# Side-chain swaps in a minibinder against a streptococcal bacteriocin immunity protein

The target is a bacteriocin immunity protein from Streptococcus, or possibly one domain of it, and the binder is a 70-residue miniprotein.

Target sequence: MEELLIESLYNLILEKDITDDERLILIRFKNLIKDDTNQGRIIIDLSENIRLLSVENISKGKTLSPKIAEFYKKISKYSEQKKNIARGIVSLGVIR

Starting design: SLDDEEGYELLVKRTKEMGGKLAILKIYKNPYDPKKYDAYLKVGEGDLEITLFNLTKEEVEKLKKAFPPQ

The two are predicted to dock like this:
Amino acid sequence: MEELLIESLYNLILEKDITDDERLILIRFKNLIKDDTNQGRIIIDLSENIRLLSVENISKGKTLSPKIAEFYKKISKYSEQKKNIARGIVSLGVIR
Amino acid sequence: SLDDEEGYELLVKRTKEMGGKLAILKIYKNPYDPKKYDAYLKVGEGDLEITLFNLTKEEVEKLKKAFPPQ
């Protein structure tokens, strides 16, 4: 699960169709993930940084690159589930 | 969108054109933290669809400024 997200991160860094701002965020967090300590927290922080970039882009009439938006969908779901468990809140994914 | 998700109260729905496509912004109260908001953006018929969680009030105001009322 976390390993699949980390693999996706590595592949996205090489993607030619993302912006420089997007790539810089991914590279910074790739460097933080090298040690396994707090990988869950690092993924949460990555999700928050991509959210901030998205808000900034939208304010300028832009959107995230499609592949970054798809990646964010995955990590934001993971990030919200981890935050809710840590705070004793039921997961947002209630479809069953 | 979060319209059908339990506990999400829609606060704002705005539209505008972005690159010749219809963009729809929806902003909701966060059901878990009253100081936070969630937002949904759809551009086109599926070109981009994103949900942003845990926005601050300041971030919401930036989004509302980008999508002024009609």

The binder sets a strand and a helix against a mostly helical site. Along the strand, L48, I50, L52, F53, N54 and L55 run from the target's T63 and L64 past its Y72 to its R51 and E80. On the helix, E59 forms a salt bridge with target R51, while K62, L63 and A66 cover target V55, I58 and S59.

Nothing here was tested in an assay: the structures and all effects on binding are a model's predictions. Each trial makes swaps in the current lead, the best binder so far, and is compared with it.

Trial 1. L52→R/A66→G alters a strand leucine lying against target R51, S54 and Y72, and a helix alanine against target I58 and S59. The pair is predicted to impair binding severely, and no reliable pose emerges. Arginine may be repelled by target R51, while glycine removes a packing methyl group and tends to loosen helices.

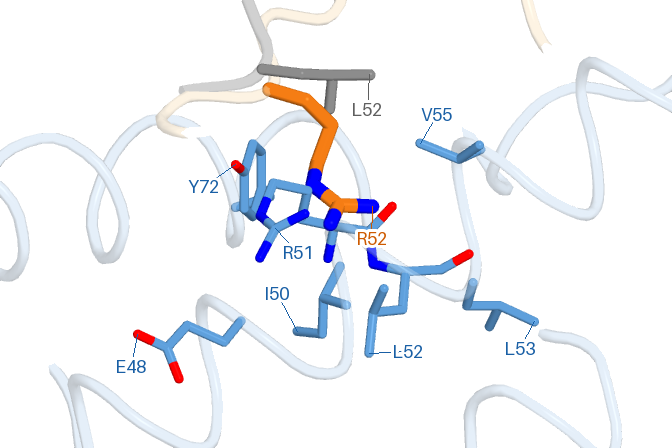
L52→R on the earlier pose near target R51, V55 and Y72, with the old side chain gray, the new one orange and target residues blue. In every panel, a dashed line is a polar contact in that particular model; only those that persist from model to model count as bonds in the text.

Trial 2. Y32→I/E59→F replaces a loop tyrosine touching target I89 and the glutamate paired with target R51. Binding is predicted to suffer greatly. The model cannot place the variant with confidence, plausibly because phenylalanine cannot keep the salt bridge, though the smaller loop residue may also matter.

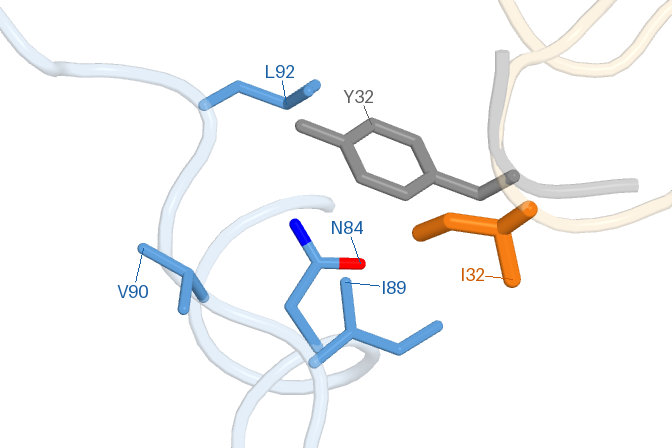
Y32→I overlaid on the earlier pose, near target N84, I89 and L92.

Trial 3. L52→I/E59→K changes two binder residues that both meet target R51, one by packing and one by charge. This is predicted to impair binding. The binder adopts a different pose, with I52 on target I95 and K59 just grazing target V94. A positive charge facing R51 could make the original arrangement unfavorable.

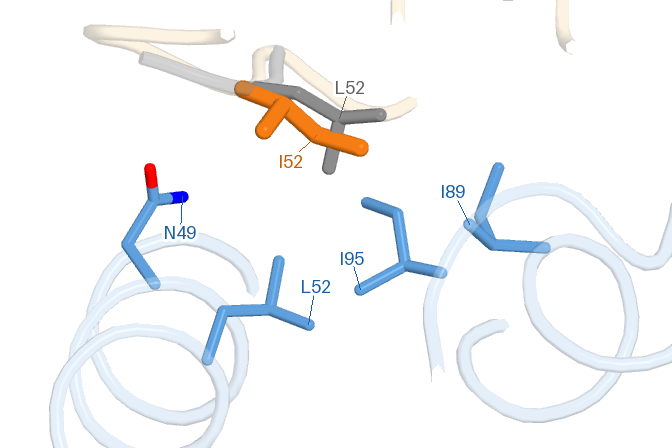
L52→I with the old binder laid onto the new pose, near target I89 and I95.

Trial 4. L41→F/L55→K takes away leucines resting on target I58 and R51, respectively. The predicted result is a large impairment, with no dependable pose. The ring may be too bulky beside I58, or the lysine unwelcome beside an arginine.

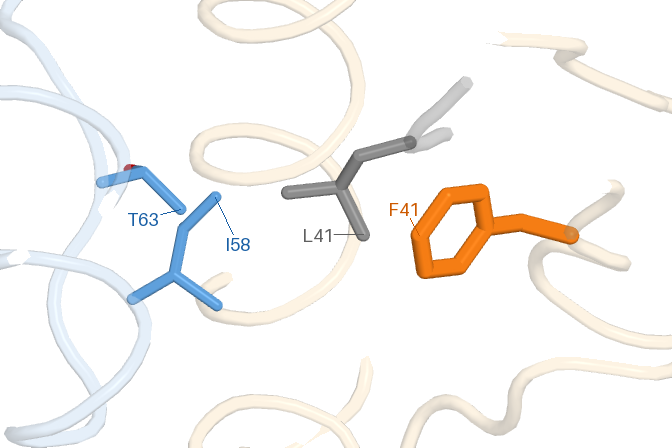
L41→F on the earlier pose, beside target I58 and T63.

Trial 5. I50→L/L55→Y involves the isoleucine on target L64 and Y72 and the leucine on target R51. Together they are predicted to impair binding. L50 now touches target A69 instead, and Y55 lies against target R51 and V55 while hydrogen bonding to target S54, which binder L52 no longer touches. Other contacts appear, including a backbone hydrogen bond from binder E49 to target K73, but they may not compensate for the lost packing on L64 and Y72.

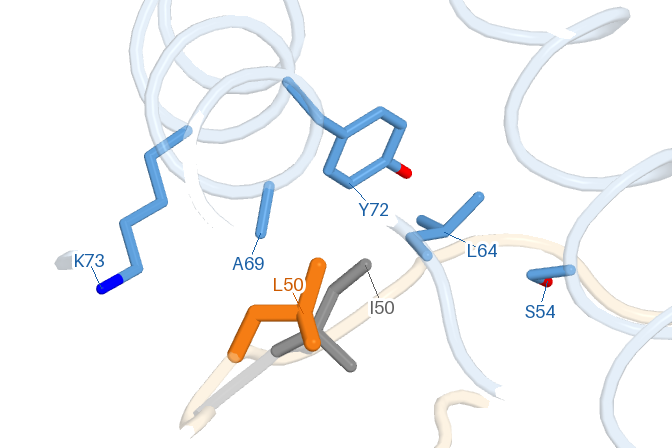
I50→L among target L64, A69, Y72 and K73.

Trial 6. E5→K/D47→E changes a loop residue and a strand residue, neither in steady contact with the target. The pair is predicted to improve binding and becomes the current lead. The new side chains make no steady contact either, so direct interactions do not explain the gain. In this lead's model, binder F53 also reaches target R96 and forms a backbone hydrogen bond with target Y72.

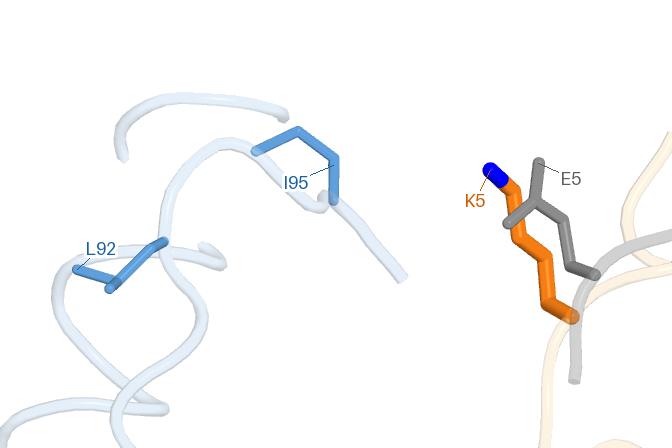
E5→K, with target L92 and I95.

Trial 7. K5→E/F53→Y restores the loop glutamate and adds a hydroxyl to the ring lying on target S76, E80 and R96. The model predicts impaired binding. Y53 keeps S76, E80 and its backbone bond to target R51, but loses R96 and the bond to target Y72. Binder N54 also loses a backbone bond to R51. Either swap could be responsible.

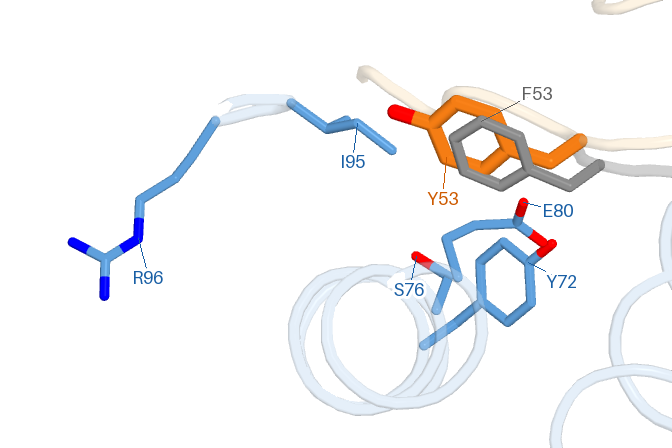
F53→Y near target Y72, S76, E80 and R96.

Trial 8. E6→P/F53→Y pairs the same ring swap, over target S76, E80 and R96, with proline at a loop position lacking steady contact. Predicted binding is essentially unchanged, and the current lead stays. Y53 retains that packing and the backbone bond to target Y72, though not the one to target R51. Tyrosine thus seems tolerable, which points tentatively to the loss of K5 as the cost in trial 7.

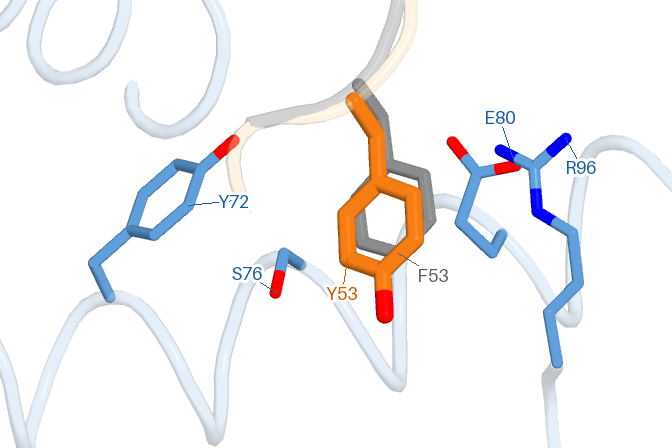
F53→Y with target Y72, S76, E80 and R96 around it.

Trial 9. L55→I/L63→M reshapes the leucine on target R51 and the helix leucine on target V55 and I58. The swaps are predicted to impair binding sharply, leaving no trustworthy pose. Both keep a nonpolar side chain, so shape appears to matter at one or both positions.

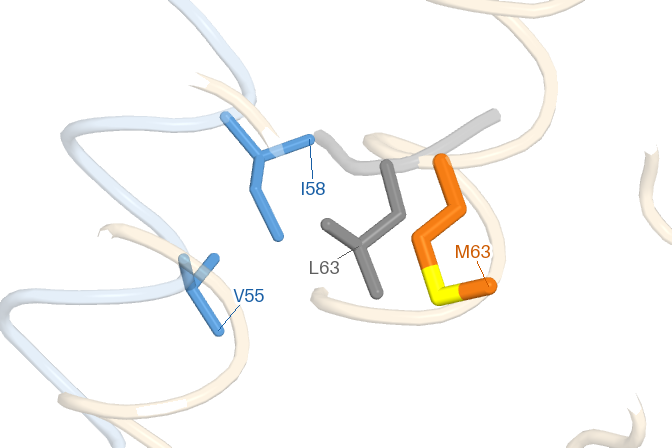
L63→M on the earlier pose, facing target V55 and I58.

Trial 10. F53→Q/E59→R replaces the ring on target S76, E80 and R96 and the glutamate bridging to target R51. A major loss of binding is predicted, and the binder's placement becomes uncertain. Glutamine lacks the ring's broad packing surface, and arginine would probably repel R51.

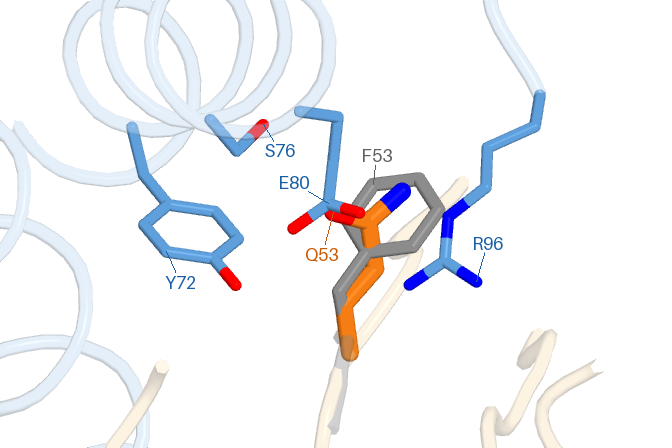
F53→Q on the earlier pose, near target Y72, S76, E80 and R96.

Trial 11. K5→Y/Y8→E changes a lysine with no steady contact and a loop tyrosine that, in the current lead, both packs against and hydrogen bonds to target R96. This variant is predicted to impair binding. Neither new residue holds on to the target, even though glutamate could in principle pair with arginine. Losing the R96 interaction is a plausible cause, as is losing K5 again.

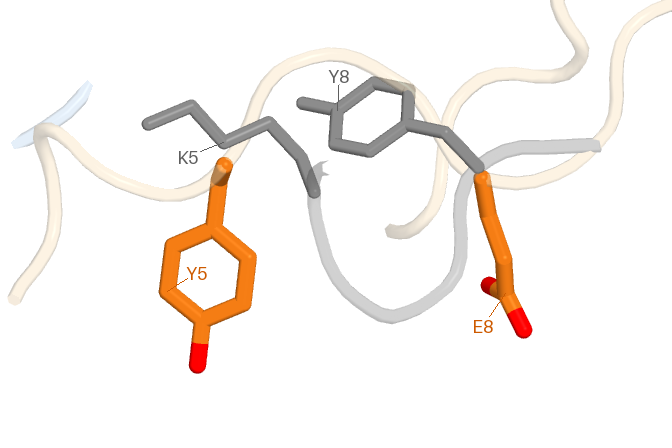
K5→Y/Y8→E with the old binder laid onto the new pose and no target residue close enough to draw.

Trial 12. K62→R/L63→M acts on helix neighbors: the lysine touches target V55 and forms a salt bridge with target E56, and the leucine covers target V55 and I58. Predicted binding falls steeply, and no convincing pose is found. Arginine preserves the charge and methionine also featured in trial 9, so suspicion falls on M63, although it is never tested alone.

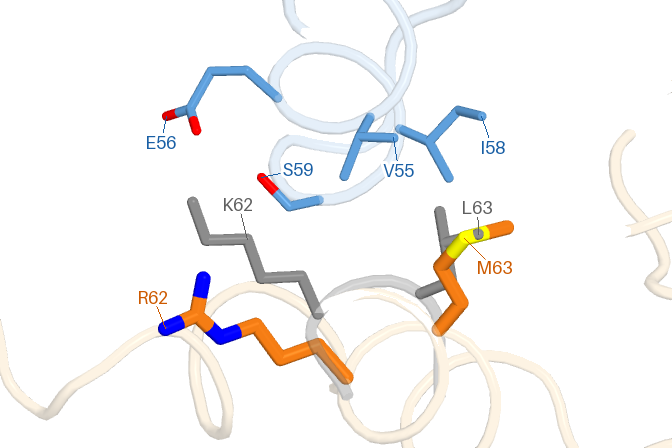
K62→R/L63→M on the earlier pose, beside target V55, E56, I58 and S59.

Trial 13. L55→A/K62→V shortens the leucine on target R51 and the lysine on target V55 and E56. The combination is predicted to impair binding greatly, with the pose left unresolved. Alanine probably cannot cover the arginine's stalk, while valine gives up the charge and is a poorer helix former.

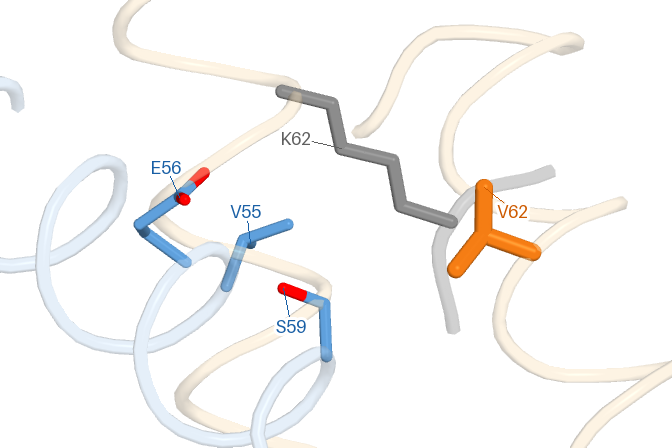
K62→V on the earlier pose, near target V55, E56 and S59.

Trial 14. Y32→E/A66→V replaces the tyrosine now lying on target R87, I89 and R96 and the alanine on target I58. The model predicts a large impairment. E32 gains a salt bridge with R87 but loses the ring's packing, V66 touches target S59 instead of I58, and binder N54 loses its backbone bond to target R51. A new charge pair apparently does not offset these changes.

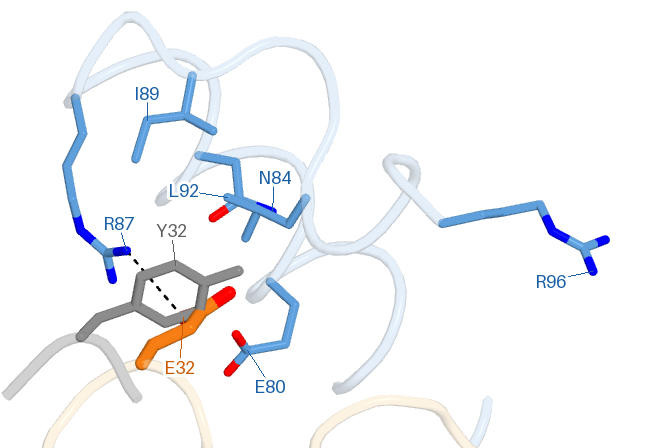
Y32→E near target R87, I89 and R96.

Trial 15. K42→E/F53→Y reverses a strand charge with no steady target contact and revisits the ring on target S76, E80 and R96. These swaps are predicted to improve binding, and the variant becomes the current lead. E42 makes no steady contact, while Y53 keeps S76 and E80 but loses R96 and its backbone bonds. Binder A66 gains target S59, but binder L52, N54 and K62 each give up an interaction, so contacts do not explain the gain. Since tyrosine brought no improvement in earlier pairings, E42 may be helping indirectly, perhaps through overall charge.

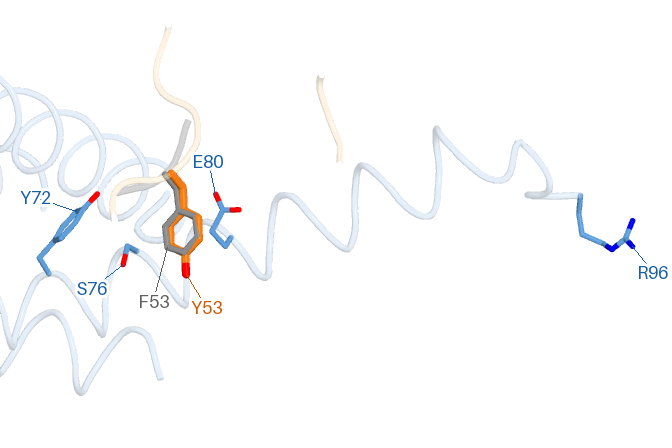
F53→Y beside target Y72, S76, E80 and R96.

Trial 16. E6→P/V12→I changes a loop residue and a strand residue, both without steady target contact. Binding is predicted to be much weaker. P6 stays unengaged, I12 only brushes target I58 and G61, and binder L48 loses target T63. The larger side chain may disturb this edge of the interface, though the proline cannot be excluded.

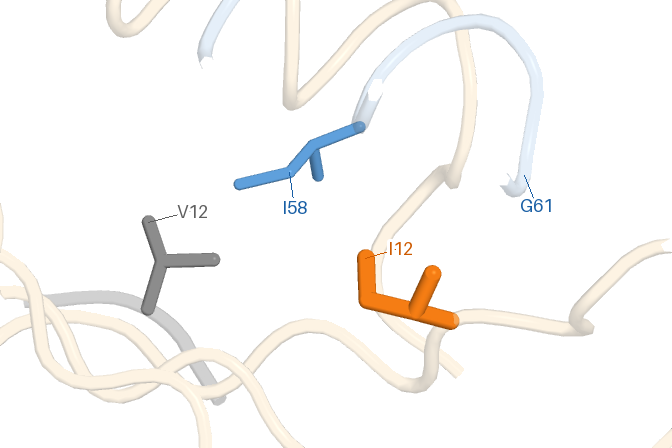
V12→I with the old binder laid onto the new pose, near target I58 and G61.

Trial 17. E6→P/L22→E likewise alters two positions that do not steadily touch the target. It is predicted to impair binding heavily. Neither new residue makes steady contact, yet the edge rearranges: binder V12 and T15 meet target I58 and G61, while binder M18 leaves target G61 and K62 and binder L48 leaves target T63. Charging a strand leucine may unsettle the fold, but the proline shared with trial 16 is also a suspect.

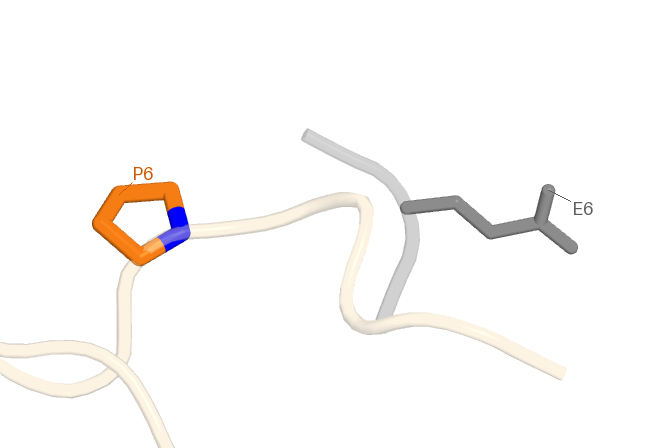
E6→P with the old binder laid onto the new pose and no target residue within drawing range.

Trial 18. L41→M/E59→Q swaps the leucine on target I58 and the glutamate that pairs with target R51 and touches target V55. The predicted impairment is large. M41 keeps I58 and adds target T63, while Q59 keeps V55 but has no salt bridge. Glutamine is nearly glutamate's size, so the missing charge is a likely cause, though methionine may contribute.

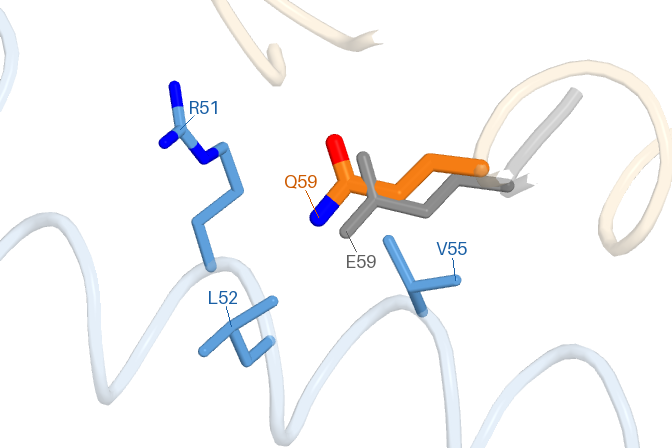
E59→Q near target R51, L52 and V55.

The best design is the lead from trial 15, carrying E5→K/K42→E/D47→E/F53→Y. It has a confidently modelled interface and is predicted to bind far better than the start.

Final design: SLDDKEGYELLVKRTKEMGGKLAILKIYKNPYDPKKYDAYLEVGEGELEITLYNLTKEEVEKLKKAFPPQ

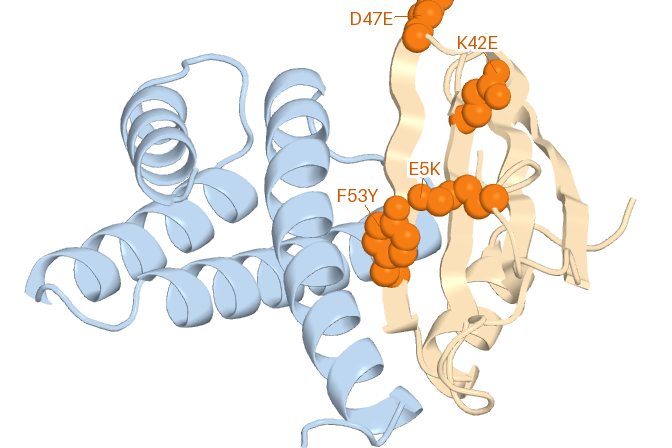
The whole final complex, with the target pale blue, the binder pale orange and side chains that differ from the start as orange spheres.

The predictions favor keeping the central interface much as it began, with the caution that every swap was tested in a pair. Target R51 appears to want a negative charge at binder position 59, with leucines at 52 and 55 packed against it. Target V55 and I58 are best served by binder L41 and L63, with a small alanine at 66, and the target's T63, L64 and Y72 by binder L48 and I50. Over target S76 and E80, the models favor an aromatic ring at binder 53, either phenylalanine or tyrosine, alongside the hydrogen bond from binder N54 to E80. At the margins, binder M18 rests on target G61 and K62, binder Y32 on target R87, and binder E49 pairs with target K73.

The predictions argue against putting positive charges near target R51, removing its acidic partner, or reshaping the packing leucines, even conservatively. Both predicted gains include a charge reversal outside the contact surface, so such positions are worth exploring, although other swaps there accompany large predicted losses.